The target is an HPt (histidine phosphotransfer) domain-containing protein from Bacteroidota, possibly just one domain of it. The site was a mostly helical surface with both charged and hydrophobic side chains, and the binder was an antibody Fv.

Target sequence: MTLKSKLDFRYLETMAAGDPKTIKTLLEGLRSELRDDLPRARLLLQAKDWAGLERFCHHFKSTLSFSGHAALVAANESLWKIAKQQGKSSTDTDALLKKMEQYANLVTQEVNRLLKNS

Starting Fv: VH: EVQLQQSGPELEKPGASVKISCMASGYTVTDYEMNWVKQSNGKSLEWIGNIDFSLGAGRYNQKFKDKATLTVDKSSSTAYMQLKSLTSEDSAVYYCAREYYEDDGPSYLDYWGQGTSVTVSS VL: DIVMTQSPATLSVTPGDRVSLSCRASQSVAERLHWYQQKSHESPRLLIKYFSQSGIPSRFSGSGSGSDFTLSINSVEPEDVGVYYCQNHHLFLLTFGSGTKLEIK

The predicted pose of the binder on its target:
């Protein structure tokens, strides 16, 4: 099964071996993680918990590998590097996280569309 | 030396709850996540979930979301798992285990507690 | 759901034998798989992390990719008796294999 999308779901399709039931399960998991896990990053950033934020980004990378959204993947990597440096960066980390949240909303909208039409 | 010391064996009746502890020593607990693993019939291993000492919020395997509750107490370096509405299928050995990873590598469980046996009698 | 199937379920060997323990995923997983050893009456312990062998006897090695992975022991010793588990971090989960029990004849 090949998904028709502006996002690049080829990795997700490969991991599912093209099986429609498994593709649906992976899309539902992606949606759940974006909804439930991403808010943890906001709390960790607000607390300036850099070790916690590094661990968050490490786990979130696995989720984002299915997202088909290259800018979201890159933003998570950037946040990960900032967290490893204890927040020492010229990058506005609040703005970076806000952009990640916007990208996650776009991914969620596309996942909802794909799940509705499947 | 990293050590994870779990609470002792539990014998409970169906419908009861049990709370298992895992006291960590030899490292800074807020730098790592604590995982819980169920071993059934002396062989089958299932990941229950993990919890971050700093945030105090757990992430769960969907199978266990309505069965297990993970909590932590930073001041005592202790993680807890509560199992509710016990049935005979909950009879197992439960392990706590510390999660580690190198840079961008996959997670693994580098240190394990000794295990806590839970027996649910009929 | 991803299922990690290990074969054989039990492997009976003579000390000095070269053996291979198989771990097969129901779907392709990343080449990120770890092995654990559990001796009788003990908790599991990490044996091999993704193709790394630091801190373990050199007779143990891991190989494989995709959906098929192998733990090799090039000369079994009596102390190697126990159950061996593969483990993967995939789909937001840690998933363990079914286990292979290694026994001495």
């Amino acid at each position: 099964m090949t998904l028709k999308s502006k996002l690049d779901f080829r990795y997700l399709e490969t991991m599912a071996a093209g099986d429609p039931k498994t593709i649906k399960t992976l899309l539902e998991g992606l949606r759940s993680e974006l909804r439930d896990d991403l808010p943890r990053a906001r709390l960790l950033l607000q607390a300036k918990d850099w070790a916690g934020l590094e661990r968050f980004c490490h786990h979130f990378k696995s989720t984002l590998s299915f997202s088909g959204h290259a800018a979201l993947v890159a933003a998570n990597e950037s946040l990960w590097k900032i967290a490893k440096q204890q927040g020492k960066s010229s990058t506005d980390t609040d703005a970076l996280l806000k952009k990640m949240e916007q990208y996650a909303n776009l991914v969620t909208q596309e996942v909802n569309r794909l799940l509705k039409n499947s | 030396e990293v050590q994870l010391q779990q609470s002792g064996p539990e014998l409970e009746k169906p419908g009861a709850s049990v709370k298992i502890s895992c006291m960590a020593s030899g490292y800074t607990v807020t730098d790592y996540e604590m995982n819980w693993v169920k071993q059934s019939n002396g062989k089958s291993l299932e990941w229950i979930g993990n919890i971050d000492f700093s945030l105090g919020a757990g992430r769960y395997n969907q199978k266990f979301k309505d069965k297990a509750t993970l909590t932590v107490d930073k001041s005592s370096s202790t993680a807890y798992m509560q199992l509710k509405s016990l049935t005979s299928e909950d009879s197992a050995v439960y392990y706590c285990a510390r999660e580690y990873y190198e840079d961008d590598g996959p997670s693994y469980l580098d240190y394990w507690g000794q295990g806590t046996s839970v027996t649910v009698s009929s | 759901d991803i299922v990690m199937t290990q074969s054989p379920a039990t492997l009976s060997v003579t000390p000095g034998d070269r053996v291979s323990l198989s771990c097969r995923a129901s779907q392709s997983v990343a080449e990120r798989l770890h092995w654990y050893q559990q001796k009788s009456h003990e908790s599991p312990r990490l044996l091999i992390k993704y193709f790394s062998q630091s801190g373990i006897p050199s007779r143990f090695s891991g190989s494989g990719s995709g959906s098929d992975f192998t733990l090799s022991i090039n000369s079994v010793e009596p102390e190697d008796v126990g159950v061996y588990y593969c483990q993967n971090h995939h789909l937001f989960l840690l998933t363990f294999g079914s286990g292979t029990k290694l026994e001495i004849k």

All structures and binding changes here were computed, not measured. Numbering runs sequentially along each chain. Binder residues are marked heavy or light, and unmarked residues are the target's.

### Design 1: light L91S

The light L91S variant was predicted to bind more tightly than the starting Fv. In CDR-L3, leucine had rested against target L26 and F66. Serine instead hydrogen-bonded to E33 and T63, with a backbone bond to H59, suggesting that a small hydroxyl suited this polar spot. This became the running best.

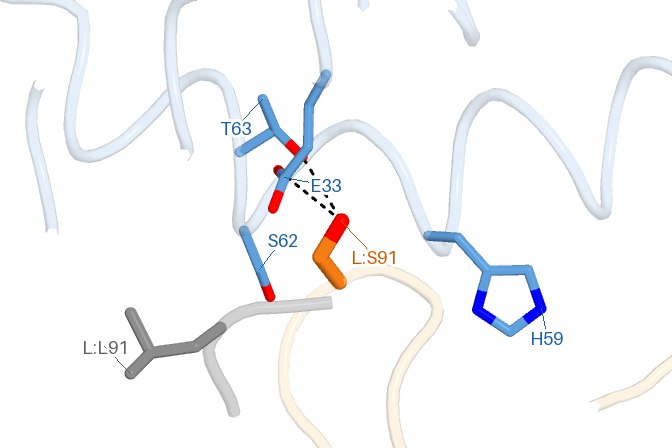
Light L91S near target E33, H59, S62 and T63, with the old binder laid onto the new pose (old side chain gray, new orange, target residues blue). Only one of the repeated predictions is pictured each time, with dashes for its possible hydrogen bonds; the discussion ignores those that don't recur across predictions.

### Design 2: heavy D103S

For heavy D103S, the computed consequence was a large loss of binding. The CDR-H3 aspartate had made a backbone hydrogen bond to target H58, whereas serine only grazed E54, W80 and K84. Removing a negative charge near K84 may have contributed. Aspartate stayed.

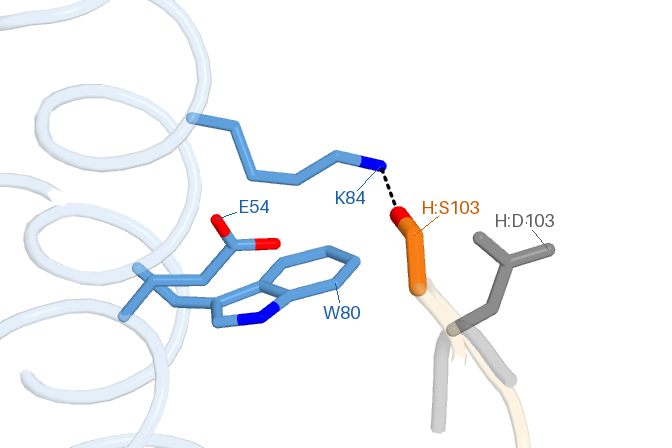
Heavy D103S beside target E54, W80 and K84.

### Design 3: heavy A57L

Modelled with the target, heavy A57L appeared to be a stronger binder. Alanine in CDR-H2 had hardly reached target R40. Leucine settled against L44, and neighboring heavy L55 picked up A47. The added hydrophobic contact plausibly outweighed losses elsewhere, including the salt bridge from heavy D52 to target R55. The edit was kept.

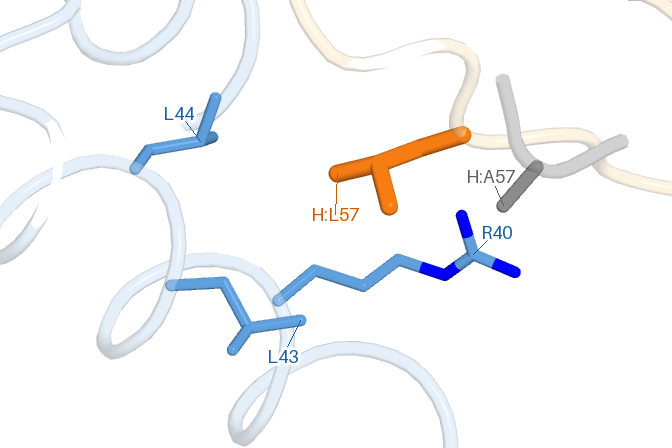
Heavy A57L with target R40, L43 and L44.

### Design 4: light F92L

Light F92L was expected to bind less tightly than the running best, where this CDR-L3 phenylalanine lay against target D37, F56, H59 and F60. Leucine touched E33, D37 and H59 but neither target phenylalanine, so lost aromatic packing was a likely cost. The edit was dropped.

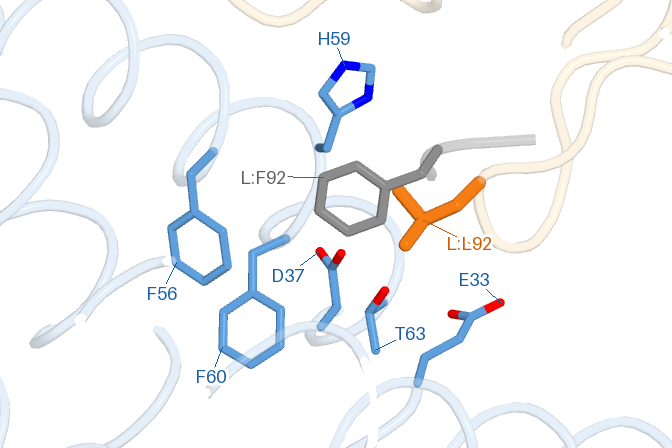
Light F92L among target E33, D37, F56, H59, F60 and T63.

### Design 5: heavy G58E, light S28Y, light H90L

Together, heavy G58E, light S28Y and light H90L made essentially no difference to predicted binding. Heavy E58 kept glycine's backbone hydrogen bond to target R40. Light Y28 covered T14 and M15, where serine had only brushed M15, and light position 90 traded F66 for M15. The edits could have been individually neutral or offsetting, and none was kept.

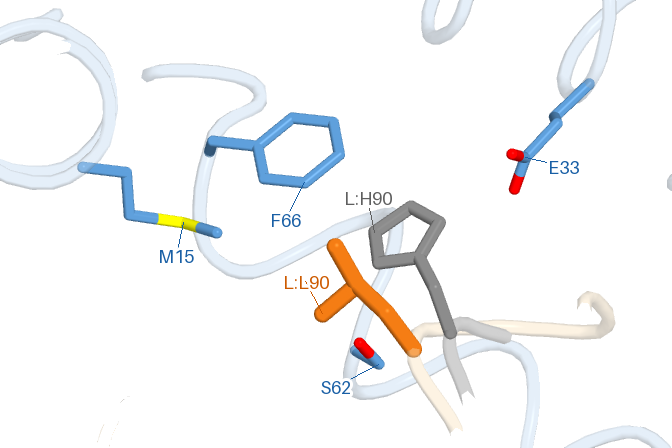
Light H90L with target M15, E33, S62 and F66.

### Design 6: heavy L57V, heavy Y101D, light E31Y

The variant with heavy L57V, heavy Y101D and light E31Y was modelled as a much weaker binder. Heavy L57 had contacted target L44, heavy Y101 had hydrogen-bonded to E54 while lying against R55 and H58, and light E31 had lacked a steady partner. The new complex could not be placed reliably, so its contacts offered no explanation. All three edits were discarded.

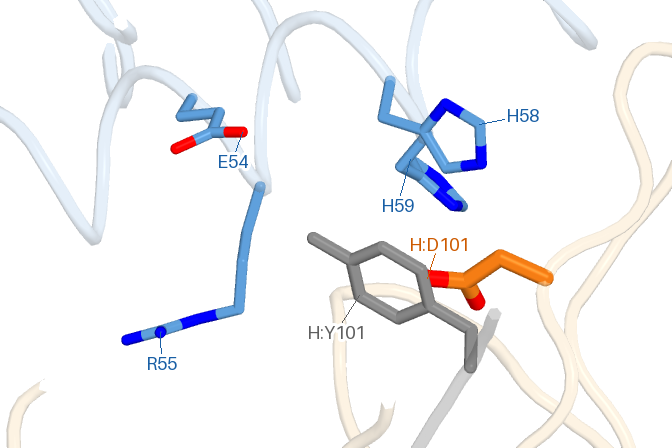
Heavy Y101D with target E54, R55, H58 and H59.

### Design 7: light F92K

Light F92K was predicted to bind far less tightly than the running best. Lysine formed a salt bridge with target D37 and still met H59, but gave up F56 and F60. As with leucine, the ring's packing seemed hard to replace, even with a complementary charge. Phenylalanine remained.

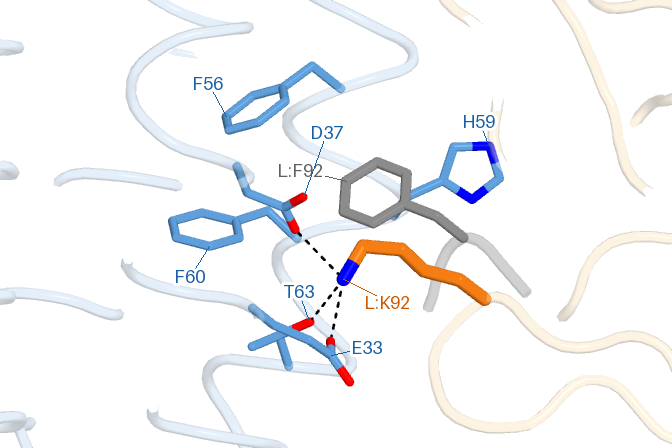
Light F92K among target E33, D37, F56, H59, F60 and T63.

### Design 8: light E31F

Light E31F brought a large loss in computed binding. The CDR-L1 glutamate had no consistent target contact, and phenylalanine merely skimmed Y11. Farther away, heavy Y101 and heavy D103 lost hydrogen bonds while others formed. The local contacts did not explain so large an effect, and the edit was dropped.

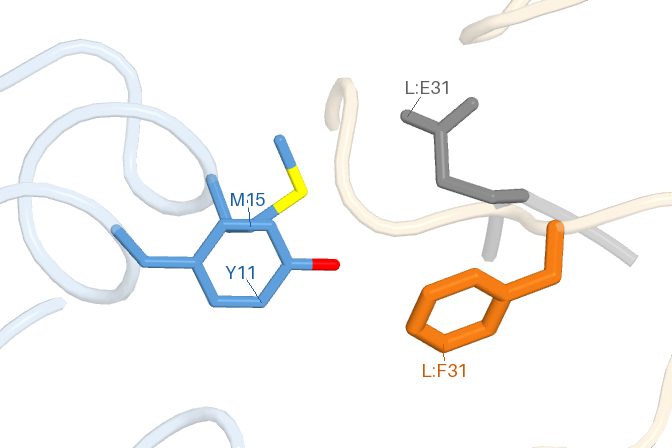
Light E31F near target Y11 and M15.

### Design 9: heavy E99N

In the model, heavy E99N looked like a much weaker binder. The CDR-H3 glutamate had only brushed target H59, and asparagine found no steady partner, with the Fv in a different pose. The negative charge may have helped orient the binder. Glutamate stayed.

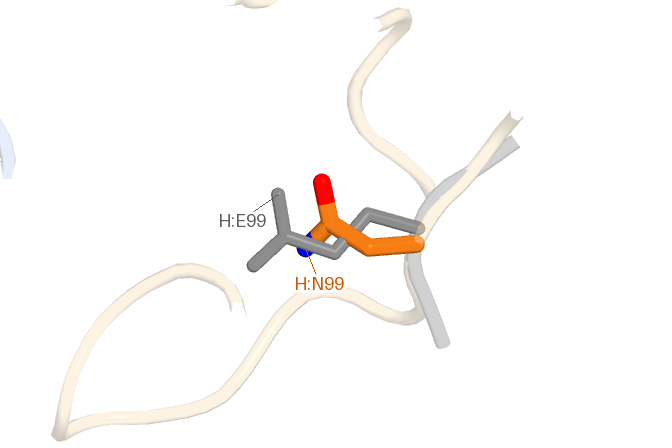
Heavy E99N, with the old binder laid onto the new pose and no target residue close enough to draw.

### Design 10: heavy G58A, light S91R, light F92Y

With heavy G58A, light S91R and light F92Y, the Fv was expected to bind less tightly. Heavy A58 preserved the backbone bond to target R40. Light R91 exchanged serine's T63 hydrogen bond for an E33 salt bridge and contact with S62, while light Y92 left D37, F56, H59 and F60 for E33. The bulkier CDR-L3 perhaps fitted less well, though no edit was isolated. None was retained.

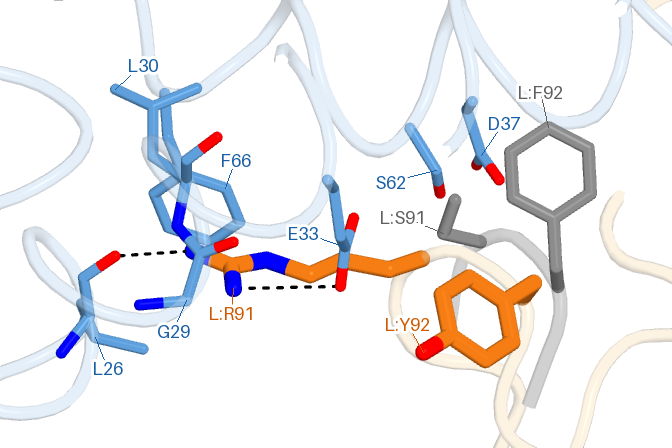
Light S91R and light F92Y with target L26, G29, L30, E33, D37, S62 and F66.

### Design 11: heavy D52Y, heavy S54G

Heavy D52Y with heavy S54G gave a predicted gain in binding. Heavy D52 had sat near the equally negative target D49. Tyrosine nestled against L44, D49 and G52, hydrogen-bonding to D49 and the G52 backbone, while heavy G54 gave up serine's bond to D49. Less repulsion and more packing probably helped, but the credit belonged to the pair. Both entered the running best.

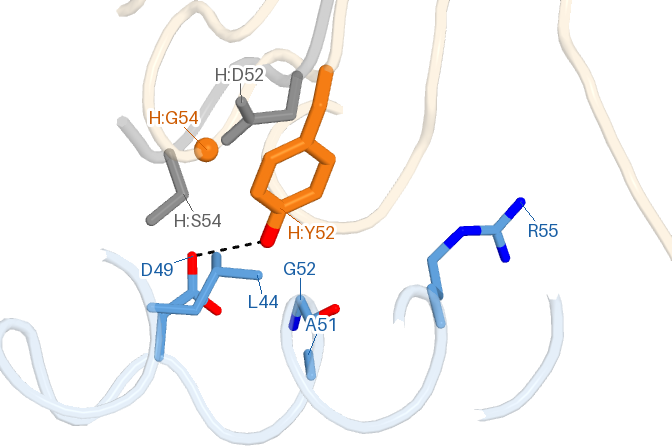
Heavy D52Y and heavy S54G with target L44, D49, A51, G52 and R55.

### Design 12: heavy S107T, light A30G, light H90N

The combination of heavy S107T, light A30G and light H90N was modelled as a weaker binder. Heavy T107 made fuller contact with target H59. However, light G30 barely reached M15, where alanine had packed, and light N90 only grazed S62, where histidine had covered S62 and F66. Thinner light-chain packing was a plausible cause, and the set was dropped.

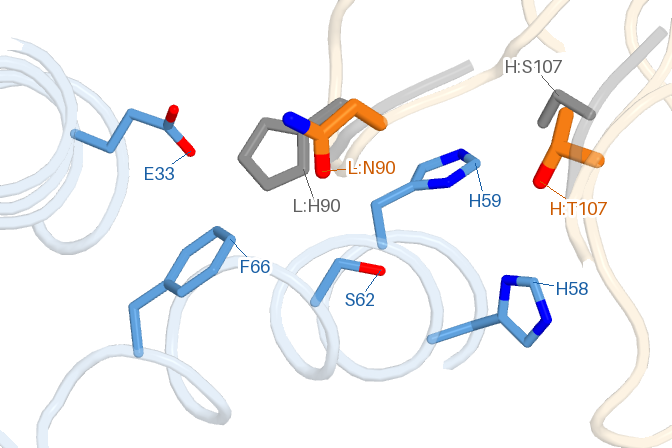
Light H90N and heavy S107T with target E33, H58, H59, S62 and F66.

### Design 13: heavy G54N, light R32Q, light S91E

The heavy G54N, light R32Q and light S91E variant was predicted to bind far less tightly. Heavy N54 gained a hydrogen bond to target D49, but light Q32 lost arginine's bond to S62. Light E91 swapped the T63 bond for a backbone bond to S62 and put a negative charge beside target E33, a likely repulsion. The running best stood.

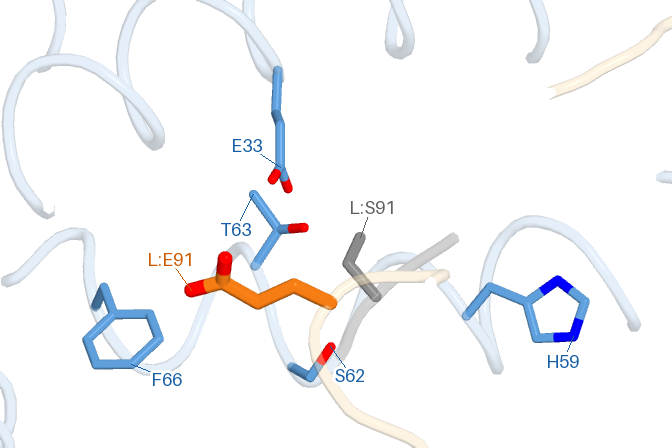
Light S91E near target E33, H59, S62, T63 and F66.

### Design 14: heavy E99D, heavy S107T, heavy L109F

For heavy E99D, heavy S107T and heavy L109F, the computed result was a gain in binding. Heavy E99 had by then made a backbone hydrogen bond to target R55, and the shorter aspartate formed a salt bridge with it instead. Heavy position 107 shifted its faint contact from H59 to H58, and heavy position 109 had no steady partner before or after. Heavy E33 also moved its salt bridge from R55 to R40. Better charge pairing may explain the gain, though the edits were not separated. All three were kept.

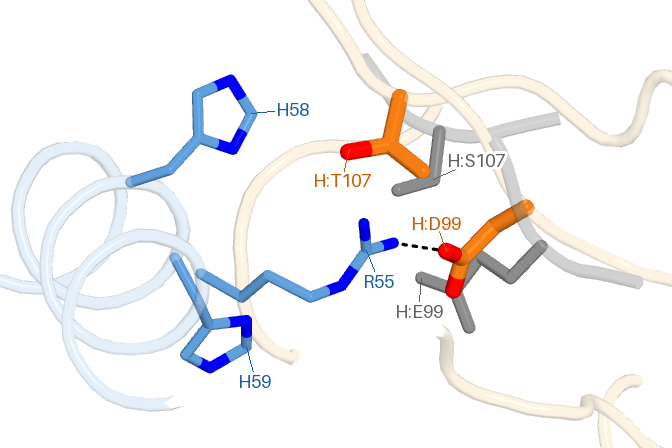
Heavy E99D and heavy S107T with target R55, H58 and H59.

### Design 15: heavy G54L, heavy R59K, heavy Y101F

Modelled together, heavy G54L, heavy R59K and heavy Y101F produced a seemingly much weaker binder. Heavy G54 had sat by target D49, heavy R59 had paired with D37, and heavy Y101 had lain against R55 and H58. The Fv now docked elsewhere, with heavy L54 on F9, R10 and E13, heavy K59 on K116 and N117 near the like-charged R113, and heavy F101 on K4. Which edit displaced it was unclear, and none was kept.

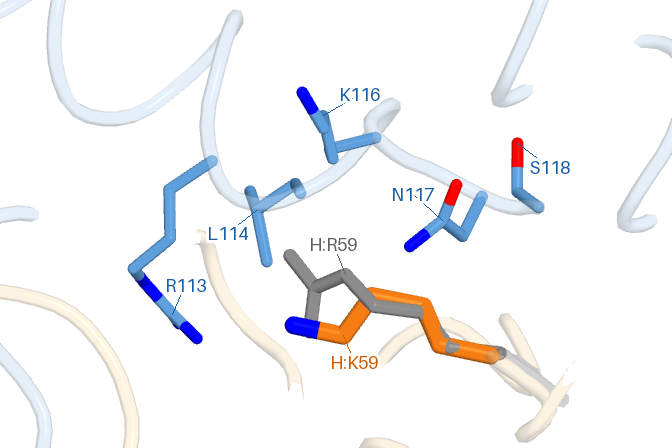
Heavy R59K with target R113, L114, K116, N117 and S118, the old binder laid onto the new pose.

Design 14 was the overall best, predicted to bind far better than the start, with a confidently modelled interface. It carried light L91S and the heavy edits D52Y, S54G, A57L, E99D, S107T and L109F.

Final Fv: VH: EVQLQQSGPELEKPGASVKISCMASGYTVTDYEMNWVKQSNGKSLEWIGNIYFGLGLGRYNQKFKDKATLTVDKSSSTAYMQLKSLTSEDSAVYYCARDYYEDDGPTYFDYWGQGTSVTVSS VL: DIVMTQSPATLSVTPGDRVSLSCRASQSVAERLHWYQQKSHESPRLLIKYFSQSGIPSRFSGSGSGSDFTLSINSVEPEDVGVYYCQNHHSFLLTFGSGTKLEIK

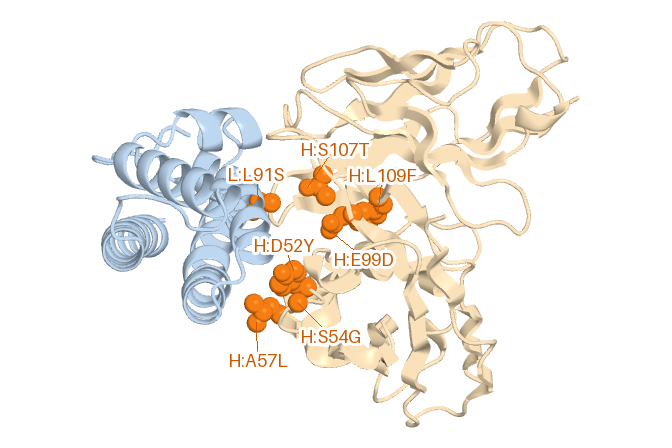
The final complex, with the target pale blue, the binder pale orange and side chains that differ from the start as orange spheres.

For this target, the predictions favored leucines at heavy 55 and 57 over the hydrophobic patch around L44, and tyrosine at heavy 52, paired with glycine at heavy 54, beside D49. They favored an acid at heavy 99 facing R55 and keeping aspartate at heavy 103. Heavy Y101 covered R55 and H58, while heavy E33, heavy R59 and heavy D104 paired with target R40, D37 and K61 respectively.

On the light chain, they favored a small hydroxyl at light 91 near T63 and phenylalanine at light 92, although that ring's partners varied and finally included L26, L30 and F66. Light H90 added packing and hydrogen bonds around S62.

The models argued against acids beside target E33 or D49, trading the light 92 ring for a salt bridge, and assuming that a residue with little contact, such as light E31, is free to change.